# Editing a nanobody against Rpo5

The target is Rpo5, an RNA polymerase subunit from an unclassified Pyrobaculum, or possibly one domain of it: MCLGVSRVSLGVKEAVVIPREEAKELLRRLRLRPWQLPWIRSSDPLAQAVGAKPGDVLKIVRESPTAGEFVTYRLVVPG

The starting binder is a 113-residue nanobody: QVQLQESGGGLVQAGGSLRLSCAASGNSFSTYIMGWYRQAPGKEREFVAAIFPDGDTIYADSVKGRFTISRDNAKNTVYLQMNSLKPEDTAVYYCASDLGRYWGQGTQVTVSS

The site combines a helical stretch (target L26, R29, L30), loop residues such as L32 and P38, and a strand from E69 to R74. Every structure and outcome here is a model's prediction, untested by experiment.

Numbering runs sequentially along each chain, with no antibody scheme. Each mutant is built on the best design so far, the template. Edits always refer to the binder.

## 1. F52->M and D98->E

The starting design has no reliable pose, so F52 in CDR2 and D98 in CDR3 have no known partners. Is it predicted to be a worse binder after these edits?

Yes, it is. The mutant also lacks a pose, so contacts can't say why.

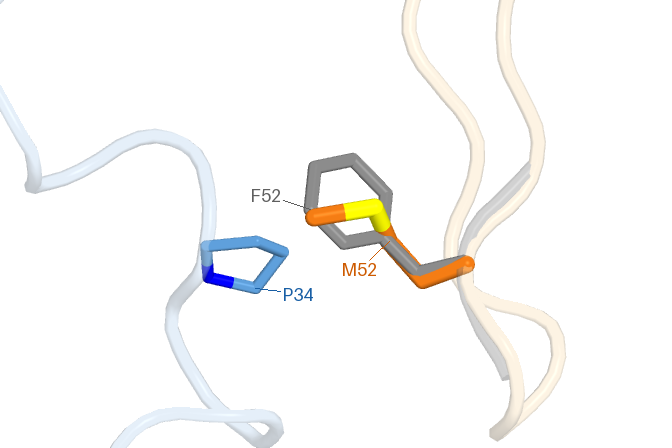
F52->M near target P34, with the old binder laid onto the new pose: old side chain gray, new orange, target blue. Dashes in these pictures mark polar contacts in a single prediction; the text goes by what most predictions agree on, which may be fewer bonds.

## 2. T31->I and D54->M

Two polar residues, in CDR1 and CDR2, become hydrophobic. Is this mutant modelled as worse at binding than the template?

Yes, worse. The greasier loops still find no definite placement.

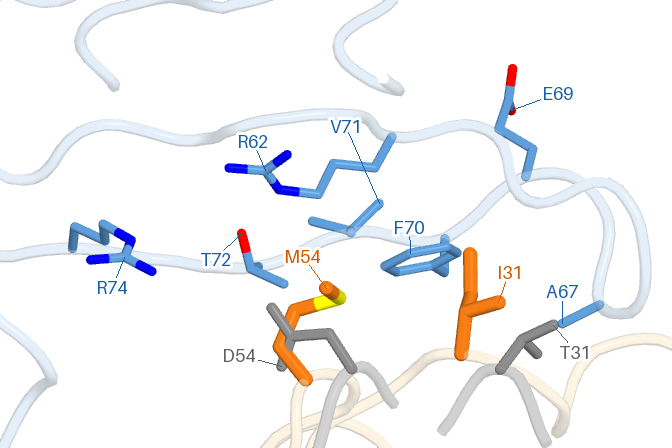
T31->I and D54->M with target R62, A67 and E69 to T72.

## 3. L99->M

A branched CDR3 side chain becomes a more flexible one. Would that be expected to raise or lower binding?

Lower it, most likely, though there is no trustworthy interface to inspect.

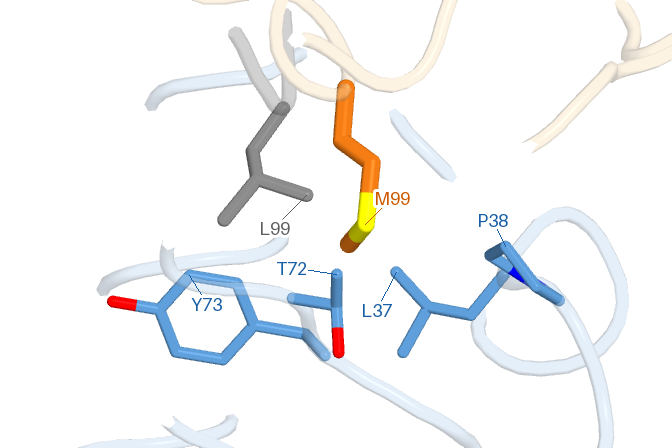
L99->M near target L37, P38, T72 and Y73, with the old binder laid onto the new pose.

## 4. T31->E and P53->V

CDR1 gains an acid and CDR2 loses a rigid proline. Does the model have this mutant binding better?

No, worse. Its position on the target remains uncertain.

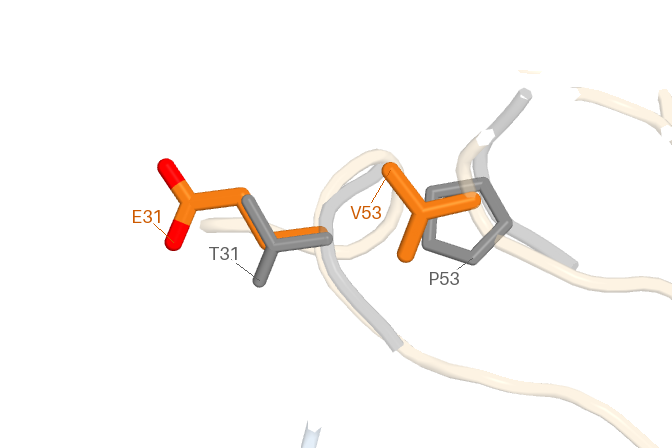
T31->E and P53->V, with the old binder laid onto the new pose and no target residue close enough to draw.

## 5. T31->K and D56->E

CDR1 gains a positive charge and a CDR2 acid grows longer. Do these edits make a worse binder in the prediction?

No, a far better one, with a credible pose. Binder K31 only brushes target A67, E69 and F70, while E56 rests against target P38. Lysine may suit the nearby acid, and glutamate may supply reach, but neither edit is tested alone. Both enter the template.

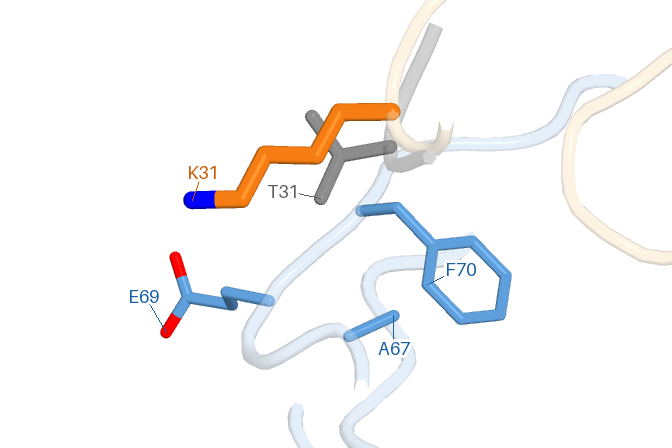
T31->K beside target A67, E69 and F70.

## 6. K31->L and D54->G

Binder K31 grazes the target, while D54 lies against target F70 and T72 and forms a salt bridge with R74. Is the mutant's computed binding worse?

Yes, far worse, and the pose dissolves. Glycine cannot make that salt bridge, a plausible cause, although losing the lysine may matter too.

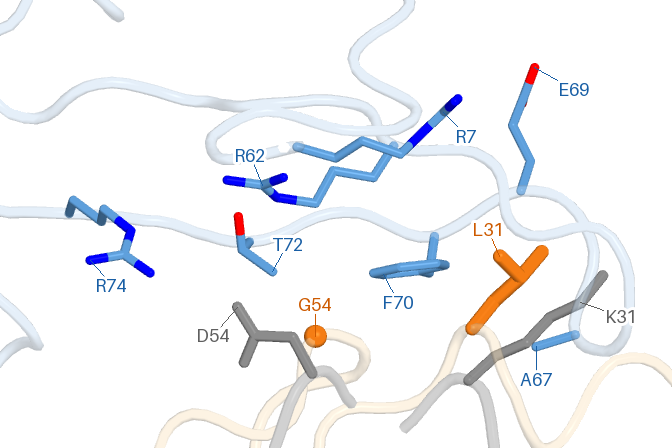
K31->L and D54->G with target A67, E69, F70, T72 and R74.

## 7. F52->M and D54->Q

Binder F52 sits on target P38, and D54 pairs with target R74. Should we expect these edits to raise or lower binding?

Lower it, sharply. No clear pose survives. Aromatic rings pack well on proline and acids attract arginine, so either loss could be responsible.

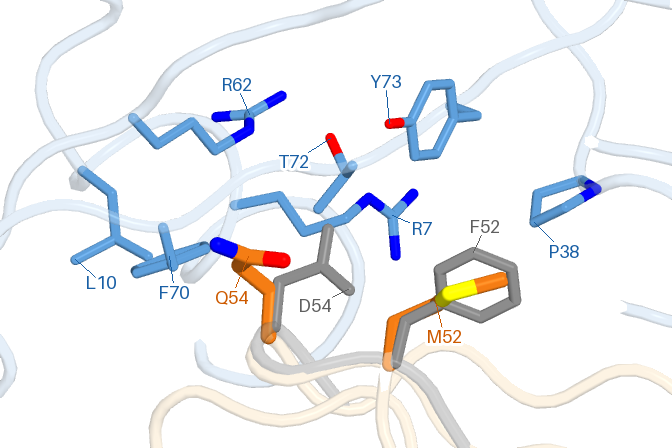
F52->M and D54->Q laid onto the template's pose, near target P38, F70 and T72.

## 8. L99->M

Binder L99 now touches target L26, R29 and L30, with a backbone hydrogen bond to R29. Is binding predicted to improve with methionine?

No, it gets worse. M99 keeps target L26 and L30 but loses both the packing and the bond with R29. Leucine's branched shape probably seats the loop better against this helix.

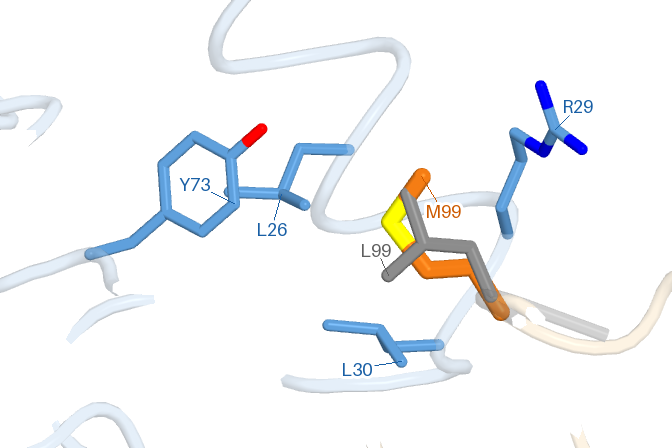
L99->M with target L26, R29, L30 and Y73.

## 9. D54->E

The acid paired with target R74 grows by one carbon. Is the result expected to be a worse binder?

Yes, much worse, with no dependable pose. Charge is unchanged, so the extra length seems to fit poorly in this template.

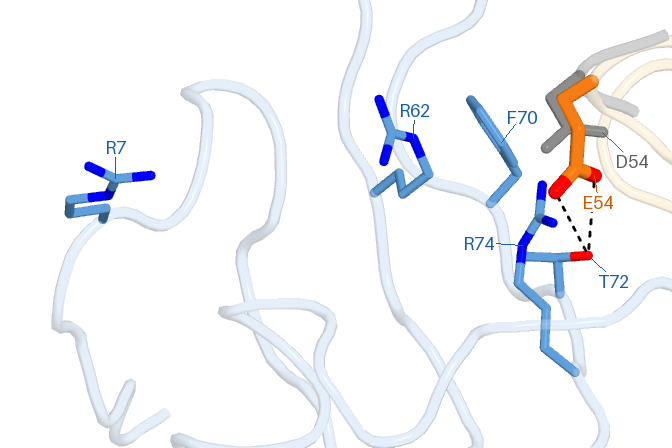
D54->E with target R62, F70, T72 and R74.

## 10. F52->N and D54->N

The ring on target P38 and the acid on target R74 both become amides. Is this mutant predicted to be worse at binding?

Yes, far worse. The model can no longer place it, perhaps because packing and charge disappear together.

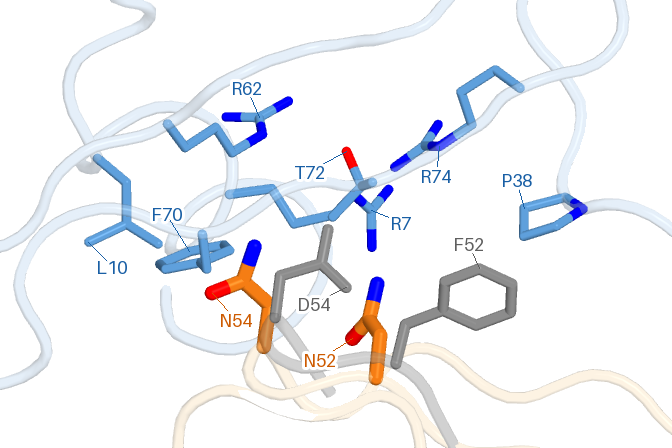
F52->N and D54->N laid onto the template's pose, near target P38, F70, T72 and R74.

## 11. I33->L and I58->W

Binder I33 in CDR1 touches target Y73, and I58 in CDR2 nestles against target L32, Q36 and P38. Would these edits be expected to raise or lower binding?

Lower it, by a lot, and the pose is lost. Tryptophan may be too bulky here, though the reshaped side chain at 33 could also contribute.

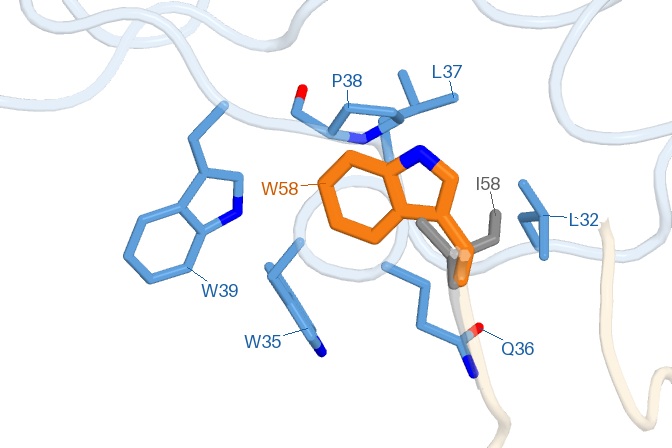
I58->W laid onto the template's pose, among target L32, W35, Q36 and P38.

## 12. D54->N

Asparagine keeps the size of the aspartate facing target R74 but drops its charge. Does modelled binding get better?

No, far worse, with no settled pose. This lone edit suggests that the negative charge itself matters.

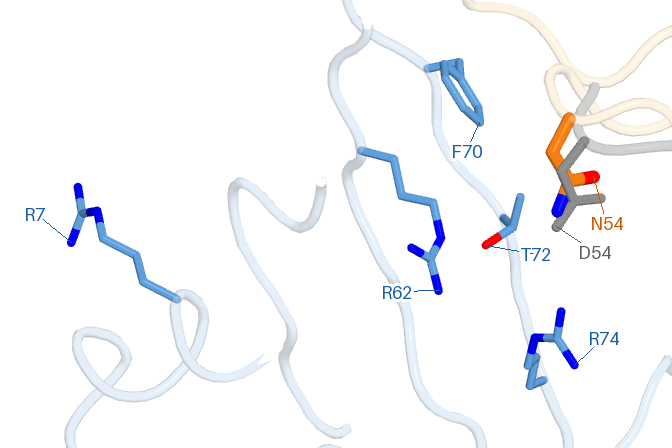
D54->N with target R62, F70, T72 and R74.

## 13. G100->N

Binder G100 in CDR3 makes no lasting contact. Is the nanobody predicted to be a worse binder with asparagine there?

No, a far better one. N100 hydrogen-bonds to the backbone of target R29 and packs against L30. Binder R45 gains a backbone hydrogen bond to target R31, and E56 now meets target R74, although L99 stops packing on R29. The amide probably anchors CDR3 at the helix end, where backbone groups are often free to bond. N100 joins the template.

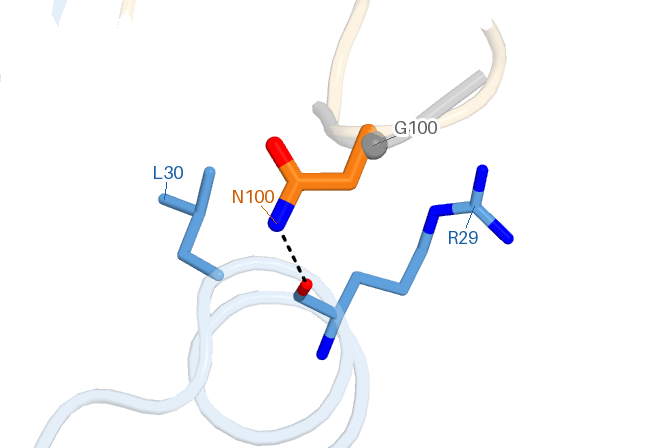
G100->N beside target R29 and L30.

## 14. K31->R and F52->N

Binder K31 skims target A67, E69 and F70, and F52 covers target P38. Is this mutant worse at binding in the model?

Yes, far worse, and its placement becomes uncertain. Arginine preserves the charge, so the missing ring is the likelier cause, but the edits aren't separated.

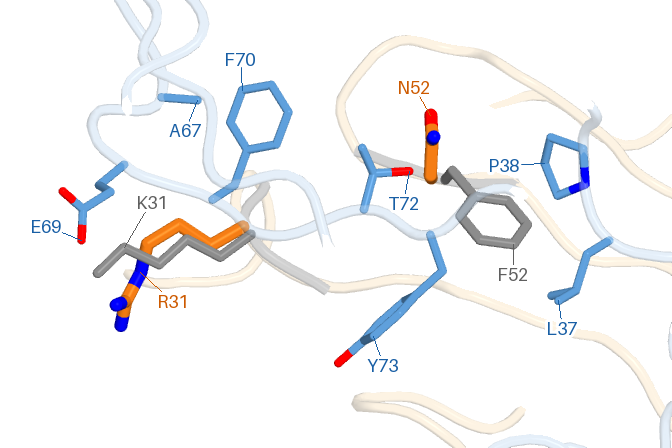
K31->R and F52->N laid onto the template's pose, near target P38, A67, E69 and F70.

## 15. P53->S and D54->E

Binder P53 and D54 both lean on target F70, with D54 also reaching T72 and R74. Is binding expected to rise or fall?

Fall, and steeply. Yet S53 keeps target F70 and hydrogen-bonds to the backbone of V71, E54 leaves F70 but forms salt bridges with both R62 and R74, and binder F52 gains target L37. Binder R45 loses its bond to target R31. The contacts don't readily explain so large a drop, though removing proline may loosen CDR2.

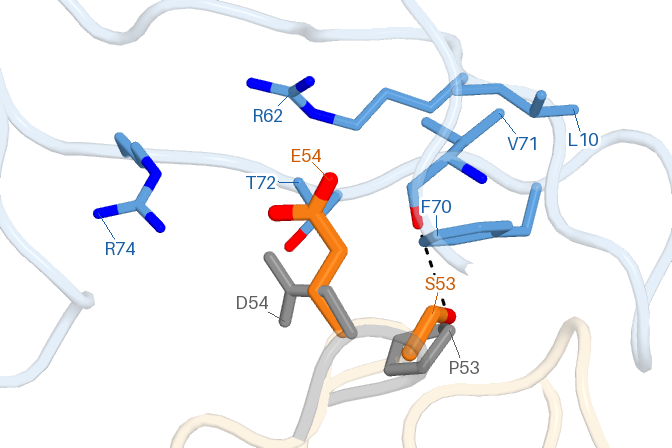
P53->S and D54->E with target R62, F70, V71, T72 and R74.

## 16. D54->E and E56->I

Both binder acids form salt bridges with target R74, and E56 also touches target P38. Is the mutant predicted to bind better?

Yes, better. E54 holds target F70, T72 and R74 and adds a hydrogen bond to T72, while I56 keeps only P38.

Glutamate at 54 fared badly in mutants 9 and 15, so context seems to matter. Perhaps the longer acid fits once its neighbor stops competing for R74, with isoleucine suiting the nonpolar proline. E56->I is never tested alone, and the pair carries forward together.

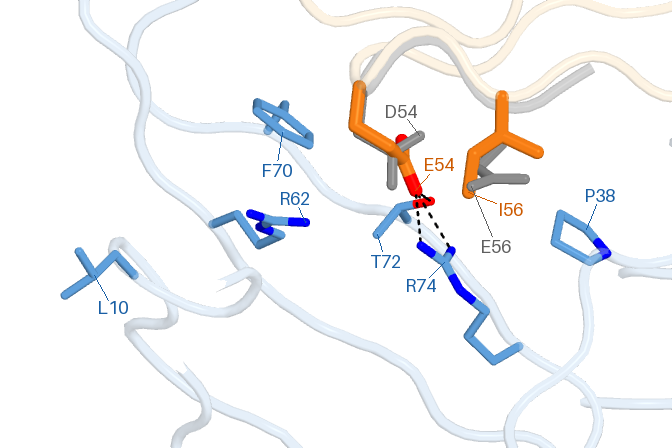
D54->E and E56->I with target P38, F70, T72 and R74.

## 17. D98->S

Binder D98 makes only glancing contact with target R29. Does serine give a worse binder in the prediction?

Yes, far worse, with no convincing pose. So light a contact hardly explains this. The acid may shape CDR3 or offset nearby positive charge.

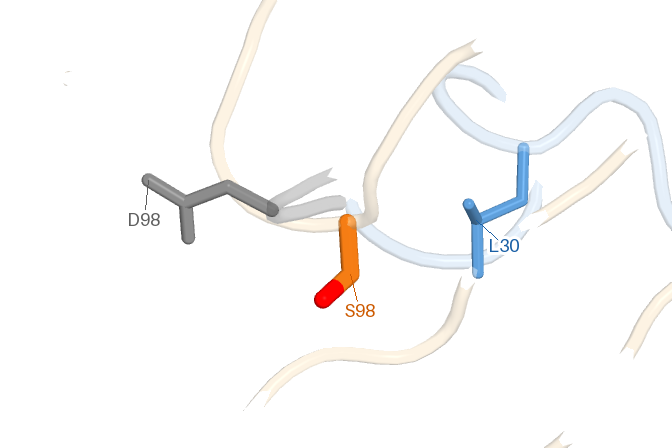
D98->S near target L30.

## 18. L99->Y

Binder L99 touches target L26 and keeps its backbone hydrogen bond to R29. Is the tyrosine mutant expected to be worse at binding?

Yes, far worse. Y99 retains both contacts and reaches target Y73, but binder I33 loses its hold on that same residue. The larger ring may crowd CDR1 away.

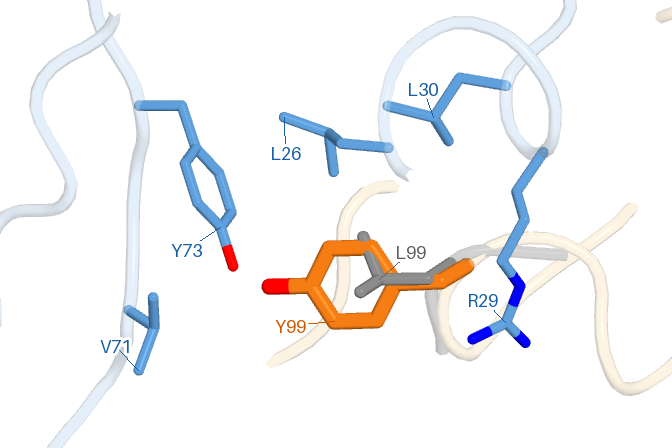
L99->Y with target L26, R29, L30, V71 and Y73.

## What this target wants

The best design is mutant 16, carrying T31->K, D54->E, D56->I and G100->N. It has a well-defined modelled interface and is predicted to bind far better than the start.

Its sequence is: QVQLQESGGGLVQAGGSLRLSCAASGNSFSKYIMGWYRQAPGKEREFVAAIFPEGITIYADSVKGRFTISRDNAKNTVYLQMNSLKPEDTAVYYCASDLNRYWGQGTQVTVSS

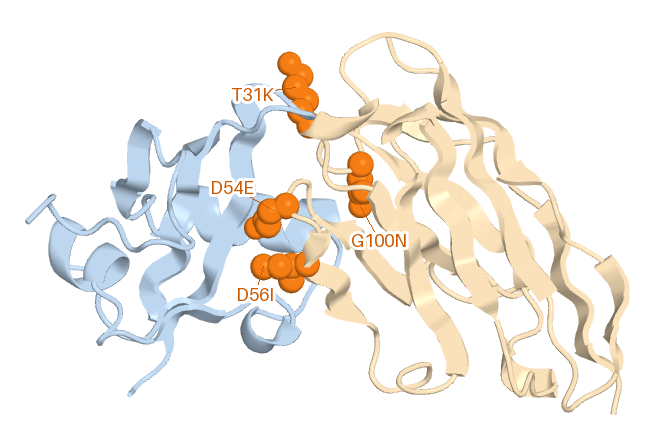
The final complex, with target pale blue, binder pale orange and side chains changed from the start as orange spheres.

At the target's helix, the predictions favor leucine at binder 99 against L26, and asparagine at 100 bonding to the backbone of R29. The framework also contributes, though it was never edited: binder Y37 and R45 hydrogen-bond to target L30 and R31, and F47 packs on L32.

Along the strand, they favor an acid at binder 54 facing target R74: aspartate when 56 is glutamate, or glutamate alongside I56. Nonpolar side chains supply the surrounding packing, with binder F52, I56 and I58 on target P38, P53 on F70, and I33 on Y73. Binder K31 is worth keeping, though its own contribution is unresolved.

The predictions argue against neutralizing binder 54, trading D98 for serine, or putting methionine or tyrosine at 99. Replacing F52, P53, I33 or I58 also looks risky, but that evidence comes only from paired edits.